Target, a thioredoxin domain-containing protein from Mortierellaceae: MVRDIKSLTEFQTLIASGRKIVVHFQKSLAEPCLRFVPKFEAFSQDHEGIEFVAVDIELLPEVARGAGIEAIPTVMAYDGKRVVHWHVGGGVDDLQYLIERFD

Starting design, a 78-residue minibinder: RQKFSDEDKGAFKRALQHFLKDPDSFEKIVKKEVNIKDLERLEKLVKRLKEIVAKLKASGDSSKLNRALNDAVIDYIN

Modelled complex:
């Protein structure tokens, strides 16, 4: 299941939690993101030890800026406060590669 | 070695996105936006990124190239 992030505070709290986090930075109506969303959701259900979340960069521009997001879709992986990997684009193969960078 | 904030890490990510079009811009962006304490270490990263491009760009496999570049930067900032 993919959690929609609602605020900067929610995002910062989650990243600081010490959990393994995968973030889909998106625009909800952008065609590449619309095609990727169901793939991201399906992927999340196969990896229950990882928290999968979505950030709409138009609703939360301050989160996108802090993460250095210039293109969508972009996926970033955090392990605690550490950035473990990132990928620009919505490829499932790149998503698999990204989660393999955890530990 | 230097620890980087989340904002610093974002700057590295942003700089890397411009690397393939203009390799000189990476170091410039990073120096402008991040207080780099070890310039020699940064220069080694830039050399490594150029070597990755030289090795992999001709392959035509952009995913493999981008993964290698991302990994090199992540190794540096962690």
């Amino acid at each position: 299941m993919v959690r929609d992030i609602k605020s900067l505070t929610e995002f910062q709290t989650l990243i600081a939690s010490g959990r393994k986090i995968v973030v889909h930075f998106q625009k909800s109506l952008a065609e590449p993101c619309l095609r990727f969303v169901p793939k991201f959701e399906a992927f999340s259900q196969d990896h229950e030890g990882i928290e999968f979340v979505a950030v709409d960069i138009e609703l939360l521009p301050e989160v996108a800026r802090g993460a250095g997001i210039e293109a969508i879709p972009t996926v970033m992986a955090y392990d605690g406060k550490r950035v473990v990997h990132w990928h620009v684009g919505g490829g499932v193969d790149d998503l698999q590669y990204l989660i393999e960078r955890f530990d | 070695r230097q620890k980087f904030s989340d904002e610093d890490k974002g700057a590295f990510k942003r700089a890397l996105q411009h690397f393939l079009k203009d390799p000189d811009s990476f170091e410039k962006i990073v120096k402008k936006e991040v207080n780099i304490k070890d310039l020699e270490r940064l220069e080694k990263l830039v050399k490594r990124l150029k070597e990755i491009v030289a090795k992999l760009k001709a392959s035509g496999d952009s995913s493999k190239l981008n993964r290698a570049l991302n990994d090199a930067v992540i190794d540096y900032i962690n």

The site on the target centers on a strand running from R82 to V88. It also includes strand residues M76 and Y78, loop residues G68, E70, A71 and K81, and helical residues R65 to A67, D93, D94, Y97 and R101. All structures and effects described here come from computation, not experiment. Each step changes one binder residue in the template, the best design up to that point.

## Step 1: D6Q

D6 lies in the binder's first helix and has no assignable contacts, because the starting design cannot be placed reliably on the target. D6Q is predicted to boost binding greatly and becomes the template. Q6 hydrogen-bonds to the backbone of target K81, plausibly because its longer, neutral amide can donate a bond that aspartate cannot.

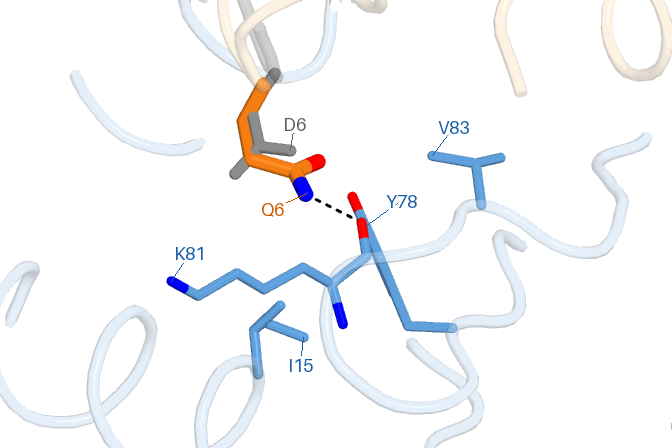
D6Q near target Y78, K81 and V83, with the old side chain in gray, the new one in orange and target residues in blue. Here and below, any dashes link polar atoms that lie close in one sampled model; the text follows the consensus of the predictions, so the two can differ.

## Step 2: R67A

R67, in the binder's fourth helix, forms a salt bridge with target D94, hydrogen-bonds to the D93 backbone and rests against D94 and Y97. Alanine here is predicted to impair binding severely and is discarded. The model no longer settles on a dependable pose, suggesting that the long, positive side chain anchors the binder to this acidic patch.

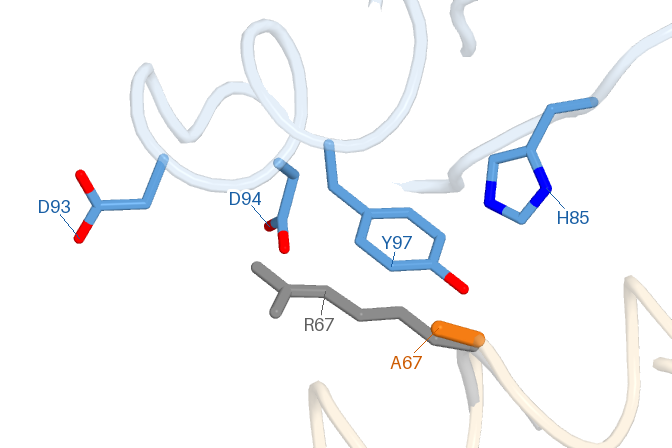
R67A with target H85, D93, D94 and Y97.

## Step 3: K13V

K13, in the first helix, hydrogen-bonds to the backbone of target G68 and lies against M76 and W86. K13V is expected to help and is carried forward. Valine contacts all three residues, and a compact nonpolar group probably suits this hydrophobic surface better than a charged one. Binder R14 now reaches target G68 and the R65 backbone, and binder L16 meets W86, although binder R67 loses its packing on D94 and N70 loses a hydrogen bond to W86.

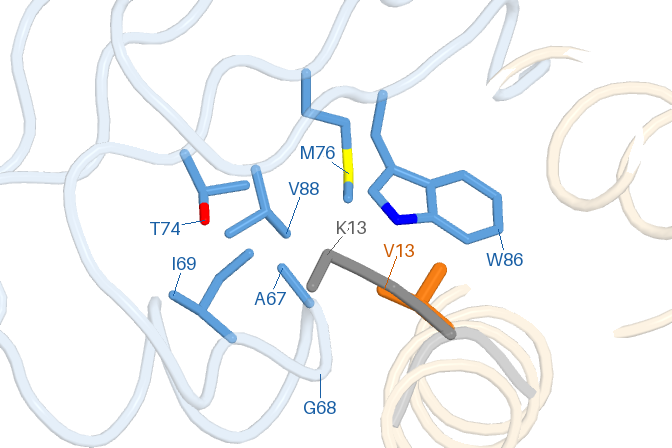
K13V with target G68, M76, W86 and their neighbors.

## Step 4: I77L

I77, in the fourth helix, has no persistent contact with the target. I77L is predicted to be harmless but brings no gain, so it is not kept. Leucine likewise stays clear of the target, and binder N78 loses its hydrogen bond to the backbone of target V83.

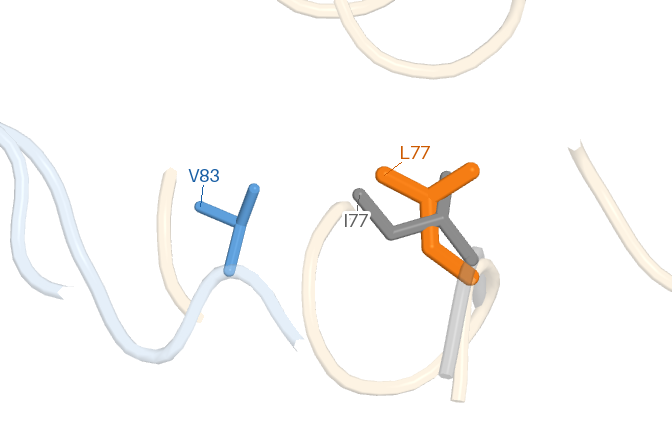
I77L with target V83.

## Step 5: L16F

L16, in the first helix, leans on target W86. Phenylalanine is predicted to diminish binding, and the template stands. F16 still touches W86, and binder N70 gains contact with target H85. The contacts do not explain the decline, though the ring may be too bulky here.

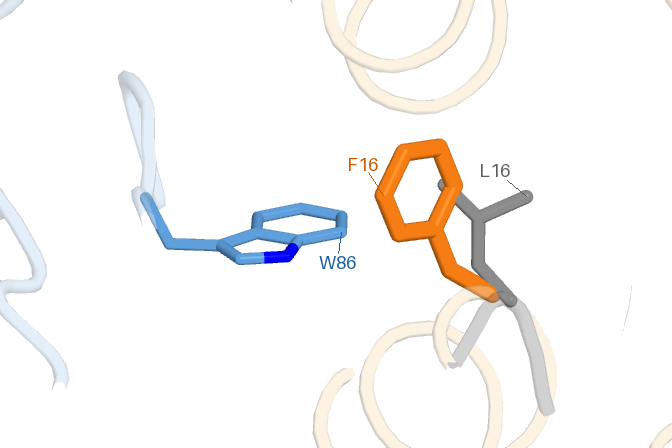
L16F with target W86.

## Step 6: N70D

Binder N70, in the fourth helix, sits against target W86 and hydrogen-bonds to its backbone. N70D is predicted to be very harmful and is rejected. Aspartate still touches and hydrogen-bonds to W86, and binder D71 gains packing on target Y97, but the backbone bond is gone. The likely cost is replacing an amide that can pair with the strand by a charge that cannot donate a hydrogen bond.

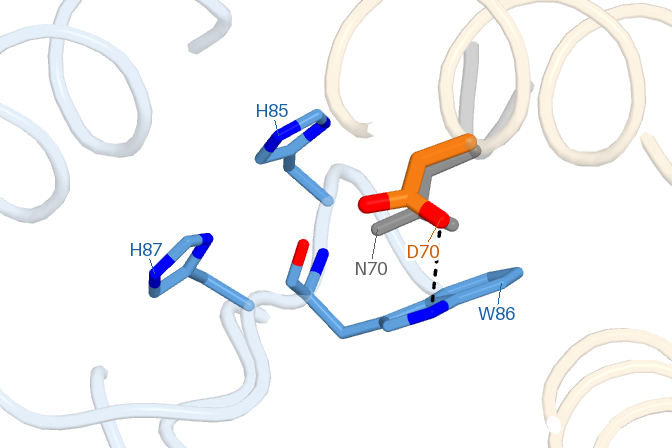
N70D with target H85, W86 and H87.

## Step 7: V13Y

Binder V13 nestles against target G68, M76 and W86. V13Y is expected to hurt, so valine stays. Tyrosine extends to target T74 and several contacts form along the binder's fourth helix, but binder L16 parts from W86. The large ring may shift the first helix out of its preferred position.

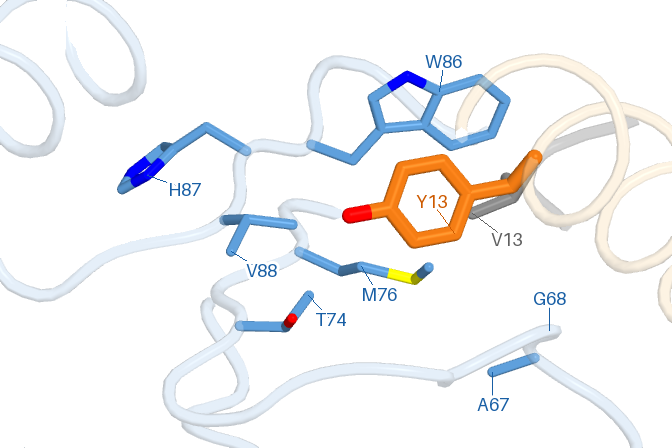
V13Y with target G68, T74, M76, W86 and their neighbors.

## Step 8: L16A

The template's L16 touches only W86 on the target. L16A is predicted to improve binding and joins the template. Alanine keeps that contact, and binder Q17 now meets target V88. Together with L16F, this suggests that a small side chain lets the helix settle more closely.

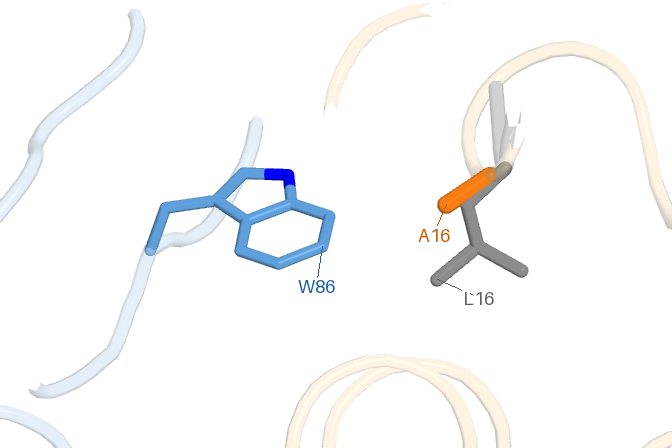
L16A with target W86.

## Step 9: N70W

This change puts tryptophan in place of binder N70, which bonds to the backbone of target W86. It is predicted to impair binding sharply and is dropped. W70 lies against target H85 and W86 without the hydrogen bond, and binder Q17 loses target V88. Added nonpolar surface apparently cannot replace the backbone interaction.

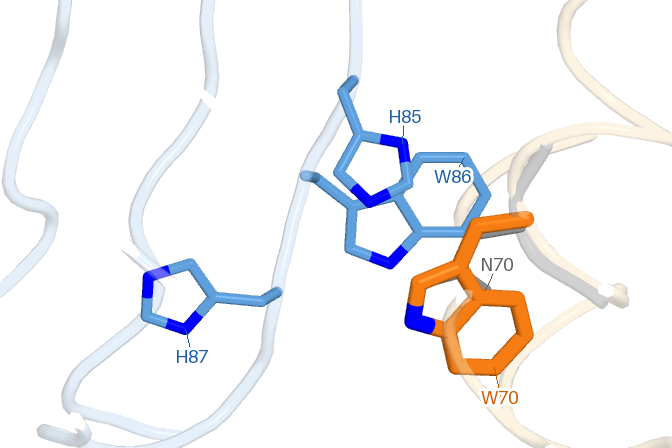
N70W with target H85, W86 and H87.

## Step 10: D71E

Binder D71, in the fourth helix, hydrogen-bonds to target H85 and Y97 and also packs against Y97. D71E is predicted to leave binding about unchanged and is not adopted. Glutamate touches both residues but bonds only to Y97. Binder I77 gains target V83 while binder R67 loses its bond to the D93 backbone, so the differences may cancel.

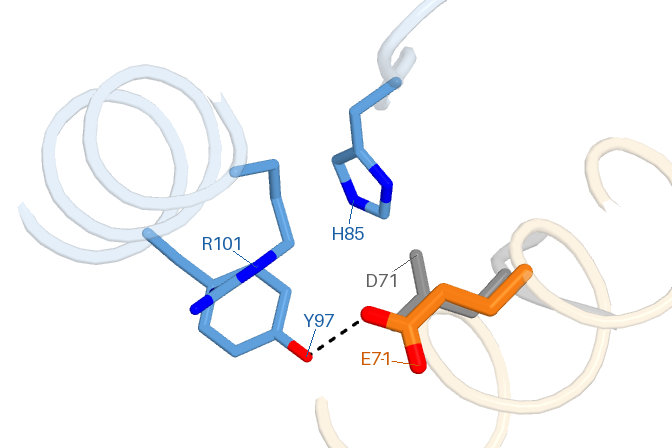
D71E with target H85, Y97 and R101.

## Step 11: I74L

Binder I74, in the fourth helix, spans the target strand from V83 to W86. Leucine is predicted to be harmless, with no advantage, and isoleucine remains. L74 covers the same stretch except V84, and binder K9 loses target V83. Either hydrophobic shape seems adequate.

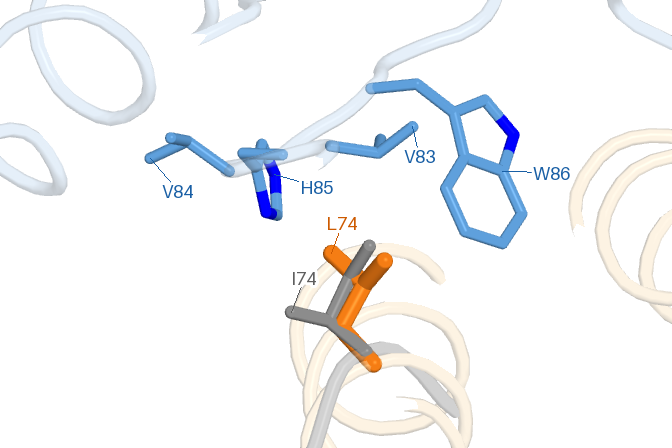
I74L with target V83, V84, H85 and W86.

## Step 12: K9M

K9, in the binder's first helix, hydrogen-bonds to the backbone of target K81 and rests on V83. K9M is expected to make little difference and is set aside. Methionine gives up the bond but lies against target R82 and V83. Binder N78 gains a hydrogen bond to R82, while binder Q17 loses V88. The lysine charge appears dispensable.

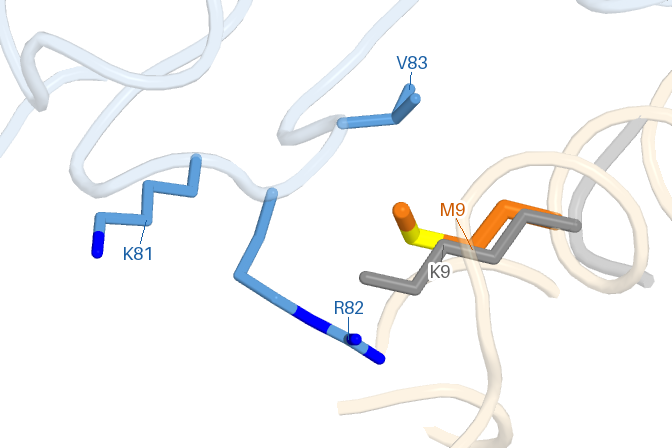
K9M with target K81, R82 and V83.

## Step 13: D71S

Serine replaces binder D71, the hydrogen-bond partner of target H85 and Y97. The change is predicted to be neutral, and the template is retained. S71 only grazes those residues, which suggests that the aspartate's bonds contribute little overall.

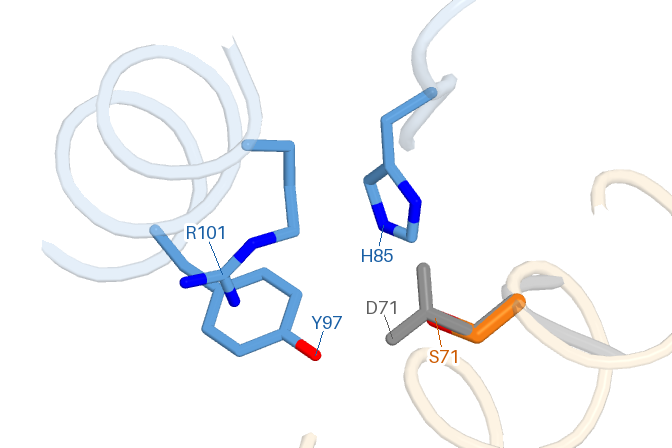
D71S with target H85, Y97 and R101.

## Step 14: N70G

N70G removes the binder side chain that touches target W86 and bonds to its backbone. It is predicted to diminish binding and is not kept. Glycine scarcely reaches W86, and binder Q17 loses target V88. The penalty is smaller than with aspartate or tryptophan, perhaps because glycine loses the bond without adding charge or bulk.

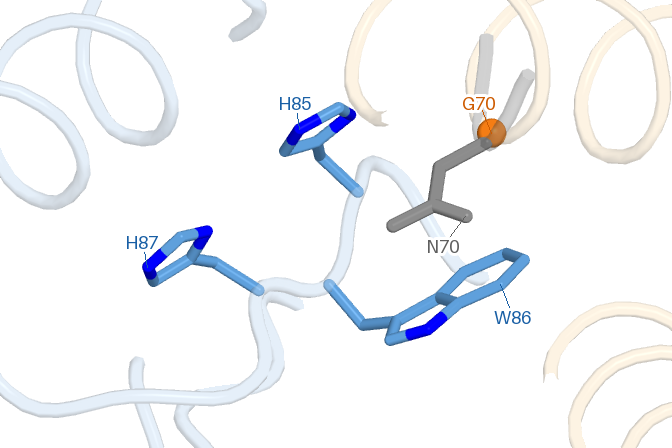
N70G with target H85, W86 and H87.

## Step 15: V13F

Phenylalanine replaces binder V13 against target G68, M76 and W86. V13F is predicted to be harmful, and valine is retained. The ring additionally reaches target I69, T74 and V88, and binder N70 and I77 gain contacts with W86, but binder A16 lifts off it. The resemblance to V13Y points to ring size, more than the hydroxyl, as the problem.

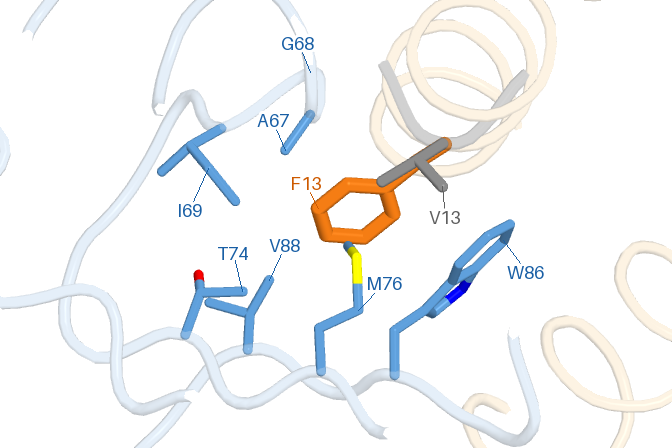
V13F with target G68, I69, T74, M76, W86 and their neighbors.

## Step 16: N70D

N70D is now made on the template carrying A16, where binder N70 still bonds to the backbone of target W86. It is again expected to hurt greatly and is discarded. Aspartate touches W86 but forms no hydrogen bond, consistent with a need for the neutral amide.

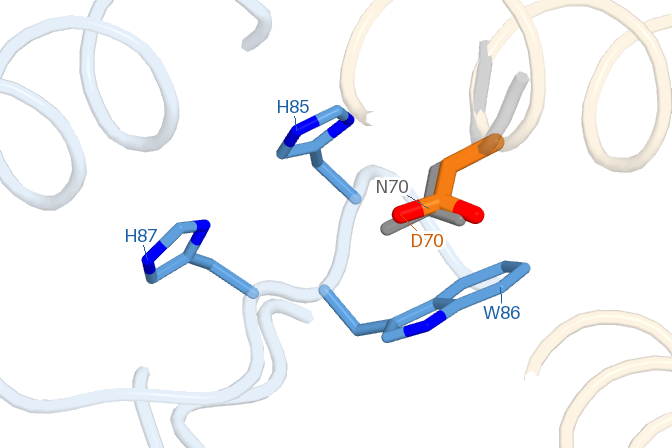
N70D with target H85, W86 and H87.

## Final design and target preferences

The best design carries D6Q, K13V and L16A: RQKFSQEDKGAFVRAAQHFLKDPDSFEKIVKKEVNIKDLERLEKLVKRLKEIVAKLKASGDSSKLNRALNDAVIDYIN

It has a confidently modelled interface and is predicted to bind far better than the starting design.

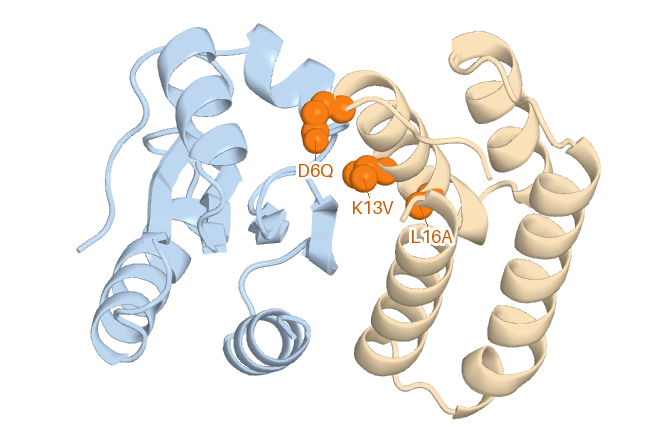
The final complex, with the target in pale blue, the binder in pale orange and side chains that differ from the start as orange spheres.

The predictions favor a binder that surrounds target W86 with modestly sized side chains from two helices: valine at 13, alanine at 16, and isoleucine or leucine at 74. Three polar binder residues appear to secure this arrangement. They are glutamine at 6 for the K81 backbone, arginine at 67 for D93 and D94, and asparagine at 70 for the W86 backbone. Binder R14 and H18 also engage target E70, but their importance is untested.

Binder positions 9, 71 and 77 tolerate the changes tried. The predictions disfavor aromatic rings at 13 and 16, lysine at 13, aspartate at 6, shortening R67 to alanine, and every tested replacement of N70. Against this target, they reward close fit and well-placed backbone hydrogen bonds over larger side chains that merely touch more of the surface.